A glutamate on a helix of human BTB/POZ domain-containing protein 19 (BTBD19) placed a negative charge among the hydrophobic side chains of the site considered here. An 81-residue minibinder was modelled against this surface, with its first strand running along a strand of the target. All structures and outcomes described here were computed, and none was measured by experiment.

Target sequence: MEPLGLVVHGKAEPFSAALRSLVNNPRYSDVCFVVGQERQEVFAHRCLLACRCNFFQRLLGTEPGPGVPSPVVLSTVPTEAFLAVLEFLYTNSVKLYRHSVLEVLTAAVEYGLEELRELCLQFVVKVLDVDLVCEALQVAVTFGLGQLQERCVAFIEAHSQEALRTRGFLELSAAALLPLLRSDKLCVDEAELVRAARSWARVGAAVLERPVAEVAAPVVKELRLALLAPAELSALEEQNRQEPLIPVEQIVEAWKCHALRRGDEARGAPCRRRRGTLPREHHRFLDLSFK

Starting binder: SWIFYIAIWAWKHSPERIIAFAWEMAREHAEEGWEIWIKIYGGSPDMLREILEALKELLEKAGLKVEVEIKDGTIYIWARE

Each variant was compared with its parent, the best design up to that point.

The variant W2L+E16Q ranked worse than the starting design. Binder loop residue W2 had rested on target P71, while E16, in the first helix, had formed a salt bridge with target R210 despite lying near the like-charged E209. The variant could not be placed reliably on the target, so the cause remained unclear.

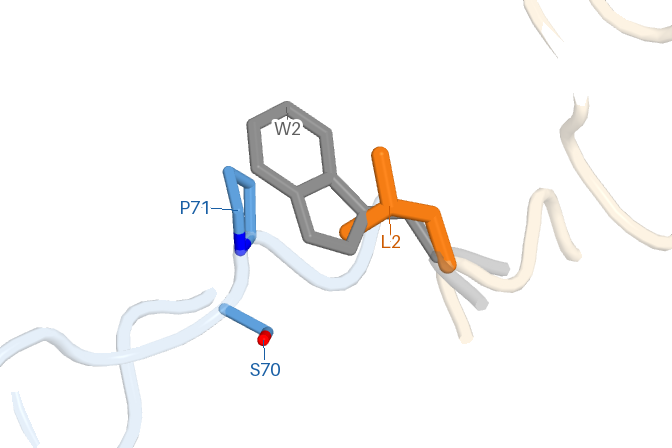
W2L beside target S70 and P71, with the old side chain gray, the new one orange and target residues blue. Only one of the repeated predictions is pictured each time, with dashes for its possible hydrogen bonds; the text follows the consensus of the predictions, so the two can differ.

A7H+P15E was also predicted to be deleterious. In the binder's first strand, A7 had lain against target T76 and hydrogen-bonded to it through the backbone, whereas helical P15 had only grazed target L208 and R210. No dependable complex emerged to show what either new side chain did.

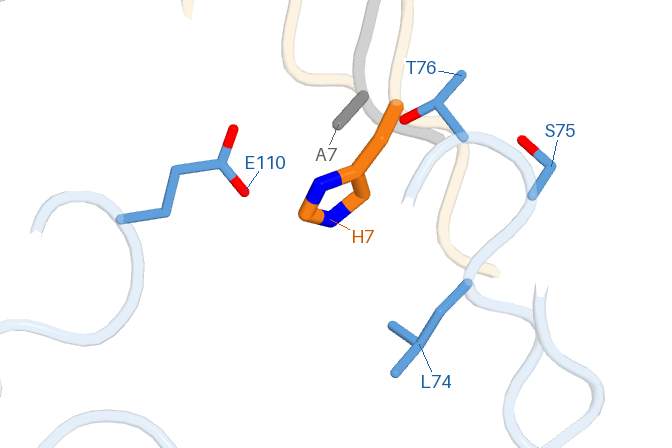
A7H with target L74, S75, T76 and E110.

A7L alone was inferior by the score, again with an uncertain binding mode. Leucine apparently suited the polar surroundings of target T76 less well than alanine.

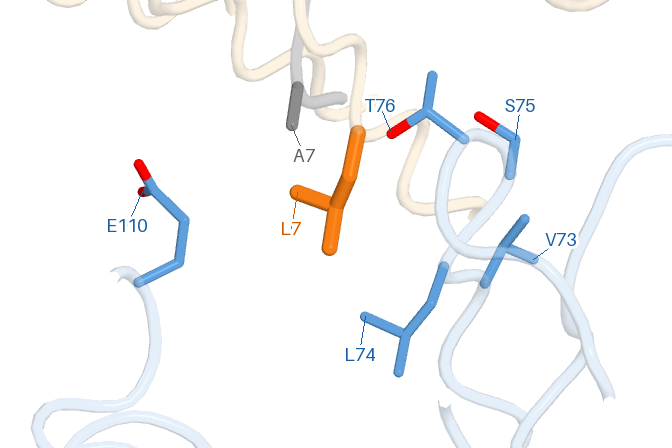
A7L with target V73 to T76 and E110.

W2T+A7R gave a large predicted gain and became the parent. Binder R7 kept the contacts with target T76 and added salt bridges to E103 and E110, as befits a long, positive side chain near two carboxylates. T2 only brushed target S70 and P71, but its neighbor I3 gained a backbone hydrogen bond with target V73. Charge pairing, better strand pairing or both may have contributed.

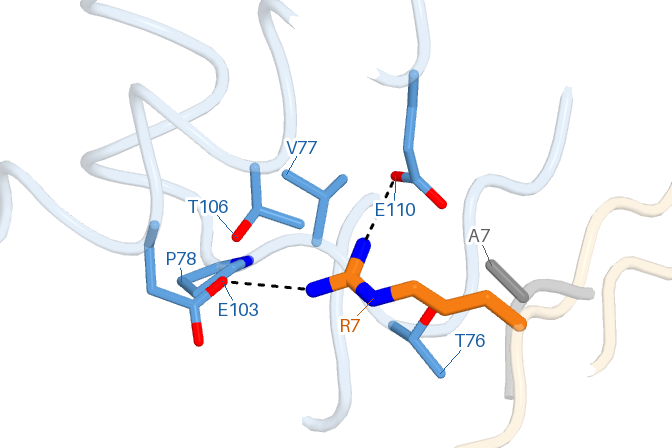
A7R among target T76, E103, T106 and E110.

F4L+S14F+H29W ranked worse than this new parent. In the first strand, L4 retained target V73 but lost S75. Binder loop residue F14 settled against target E209, and helical W29 reached V73. Other new contacts formed at target S75, yet binder E16 lost its salt bridge and W11 left target T142. No single substitution could be blamed.

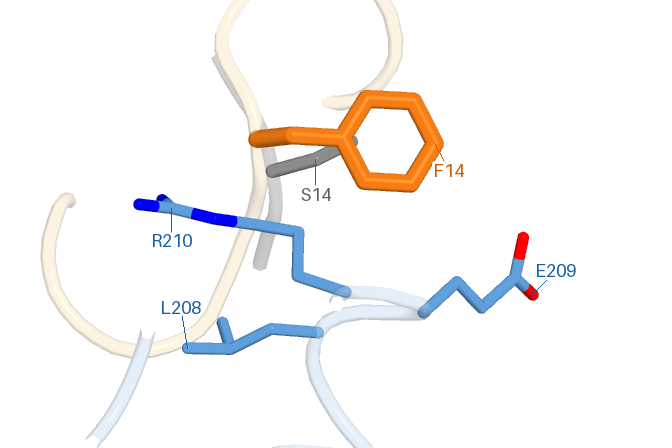
S14F near target L208, E209 and R210.

For I6Y+K12F+K39Y, the predicted loss was large. All three original residues had made only glancing contacts: I6 with target S75 and T76, loop residue K12 with V207 and L208, and K39, in the binder's second strand, with target F55 and E110. Three added rings and two fewer positive charges may have been hard to accommodate, but there was no reliable complex to confirm this.

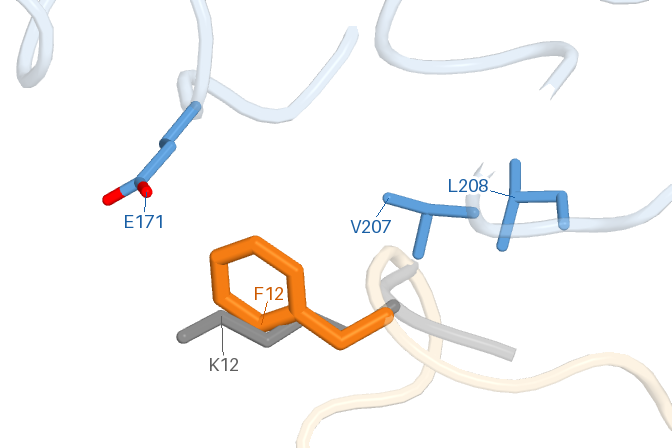
K12F near target E171, V207 and L208.

W11I+H29W+M47W was probably inferior by the score. In the binder loop, W11 had covered target Q138, T142 and S173, and the smaller isoleucine gave up T142. The new helical tryptophans, W29 and W47, reached target V73 and L208 respectively, while binder Y5 lost hydrogen bonds to target S75 and E110. The added hydrophobic contact did not seem to repay these losses.

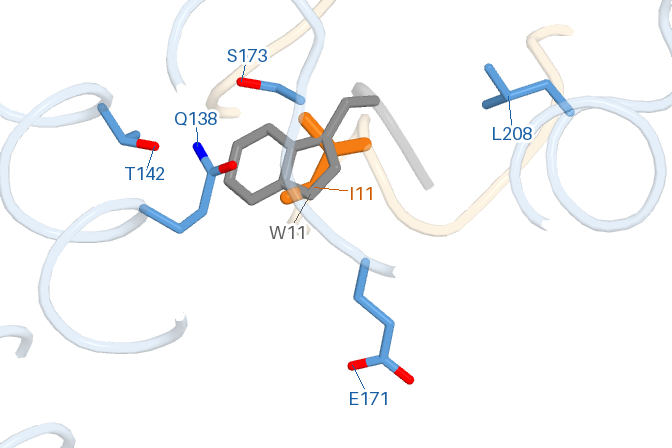
W11I with target Q138, T142 and S173.

Y5F+H29Y+K39R was predicted to be beneficial and was carried forward. Lacking a hydroxyl, binder F5 surrendered the hydrogen bond to target E110, but it kept its strand pairing and nestled against hydrophobic F55 as well as L74. Binder Y29 met target V73 and hydrogen-bonded to target R39, where histidine had made no lasting contact. The binder's own R39 donated a hydrogen bond to the backbone of target E110. Each change was chemically plausible, although none was tested alone.

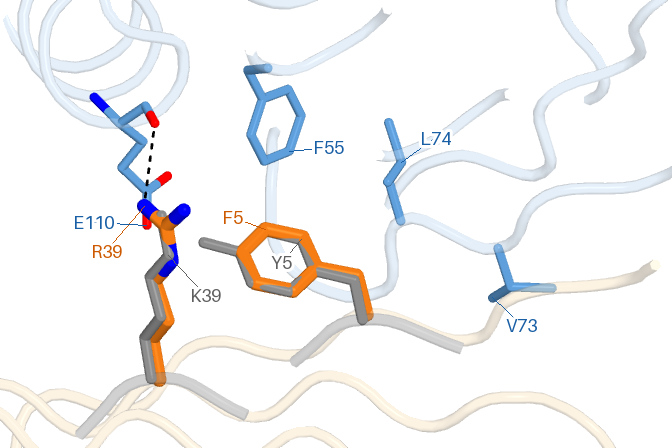
Y5F and K39R with target F55, V73, L74 and E110.

W34H was predicted to be harmful. The tryptophan in this binder loop had leaned on target P71 and V73, whereas histidine held neither. Binder F5 also lost its backbone hydrogen bonds with target S75, suggesting that a larger, less polar ring at position 34 helped to seat the first strand.

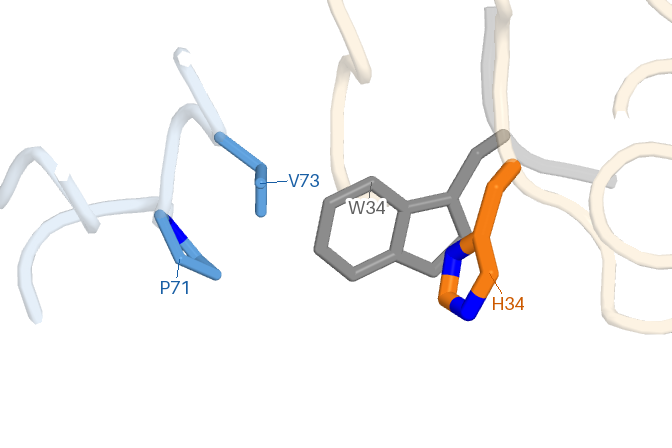
W34H beside target P71 and V73.

R17M was predicted to be neutral, and the parent was retained. In the binder's first helix, arginine had formed a salt bridge with target E209, which methionine scarcely reached. That ion pair seemed to contribute little, as is common where water competes for the charges.

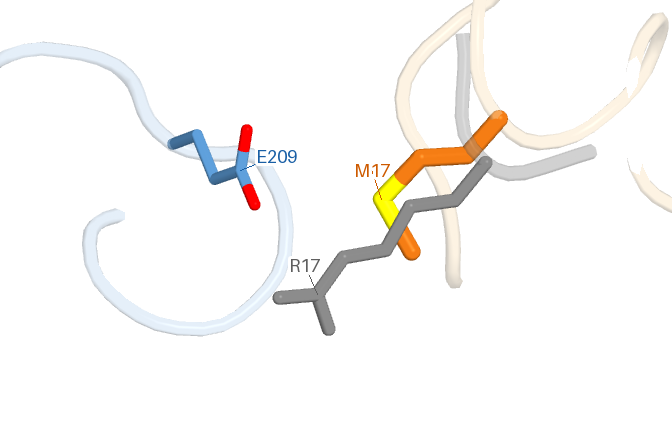
R17M opposite target E209.

W34Y was superior by the score and became the parent. Tyrosine preserved the contact with target V73 and exchanged packing against P71 for a hydrogen bond to its backbone. Binder T2 shifted from target P71 to S70, and F5 gained contact with target E110. Taken with the histidine variant, this suggested a preference for an aromatic side chain long enough to offer both packing and a hydrogen bond.

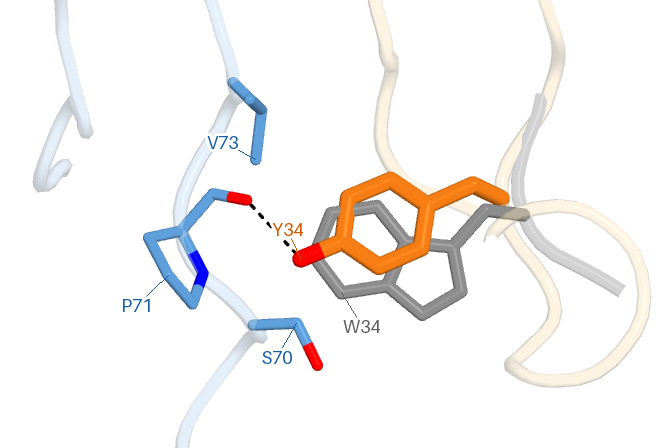
W34Y beside target S70, P71 and V73.

I6Y+Y41K ranked far worse. In the binder's second strand, Y41 had hydrogen-bonded to target E110 and lain across E110, T142 and F143. Lysine kept only the last two, forming no salt bridge despite its charge. Binder Y6 pressed on target S75 and T76, while adjacent R7 lost its packing on T76 and its bridge to E103. Either substitution could have been responsible, and I6Y had also been present in the earlier large loss.

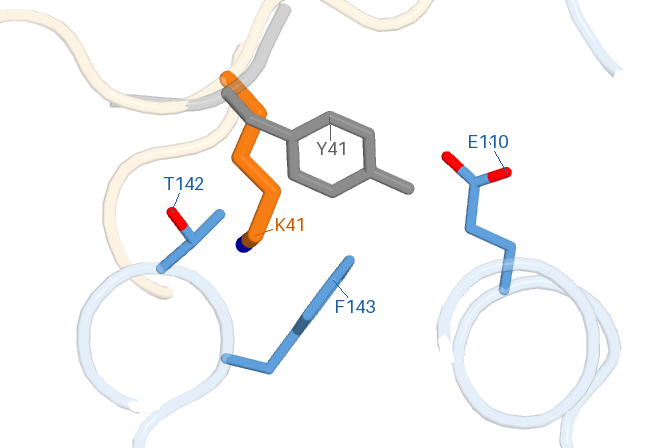
Y41K with target E110, T142 and F143.

F4Y left the ranking essentially unchanged and was not kept. Both rings covered target V73 and S75 from the binder's first strand, and the hydroxyl found no partner on the target. Minor contacts appeared elsewhere, while binder R7 lost its bridge to target E103.

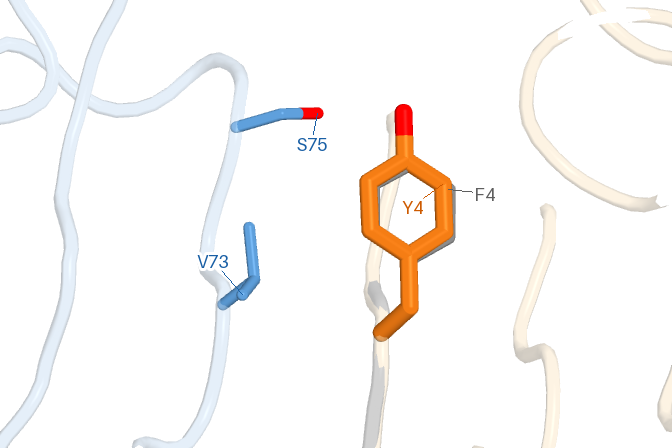
F4Y against target V73 and S75.

T2Y produced a predicted loss. Near the binder's N terminus, tyrosine stayed against target S70 and added a hydrogen bond to it, but binder F5 lost contact with target E110. The bulkier residue may have nudged the first strand, although the contacts did not clearly explain the result.

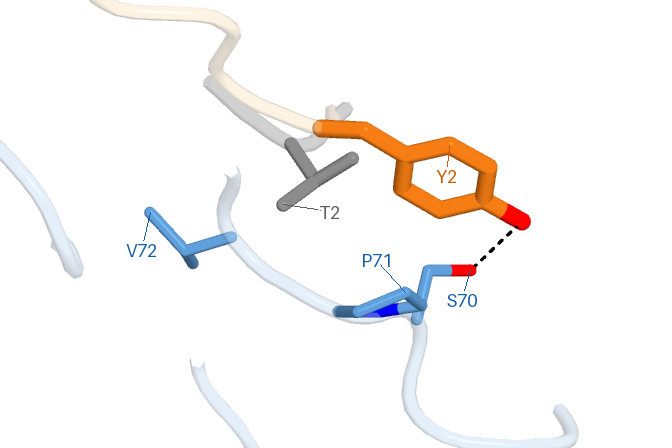
T2Y beside target S70, P71 and V72.

The best design overall thus carried W2T+Y5F+A7R+H29Y+W34Y+K39R. It ranked far better than the starting design, and its interface was predicted with confidence.

Final binder: STIFFIRIWAWKHSPERIIAFAWEMAREYAEEGYEIWIRIYGGSPDMLREILEALKELLEKAGLKVEVEIKDGTIYIWARE

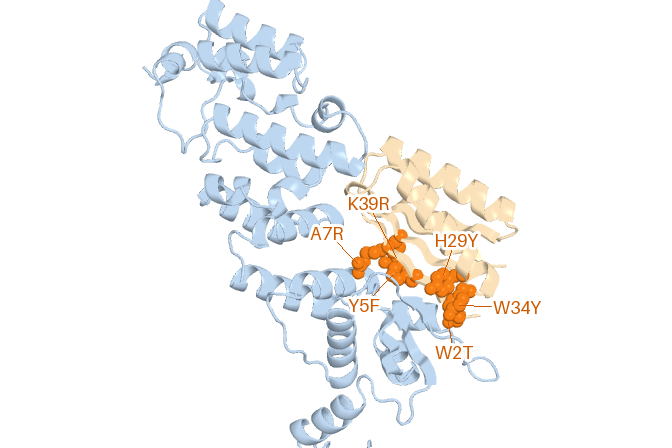
The final complex, with the target pale blue, the binder pale orange and side chains that differ from the start as orange spheres.

Against BTBD19, the predictions favored a binder strand that paired through the backbones of I3 and F5 with target V73 and S75. Hydrophobic binder residues I3, F4, F5 and W37 covered the surface formed by target F55, L59, V73 and L74, and tyrosines at binder positions 29 and 34 combined packing on V73 with hydrogen bonds. Around target E110, the preferred binder had an arginine at position 7 for salt bridges, another at 39 for a hydrogen bond to the target backbone, and a tyrosine at 41. A small residue at binder position 2 and, less certainly, a tryptophan at 11 completed the pattern. Of the retained substitutions, only W34Y was assessed alone.

The predictions disfavored leucine at binder position 7, histidine at 34 and tyrosine at 2, as well as the combinations that placed tyrosine at 6 or removed it from 41. Extra aromatic contacts brought no predicted benefit when established interactions were lost along with them.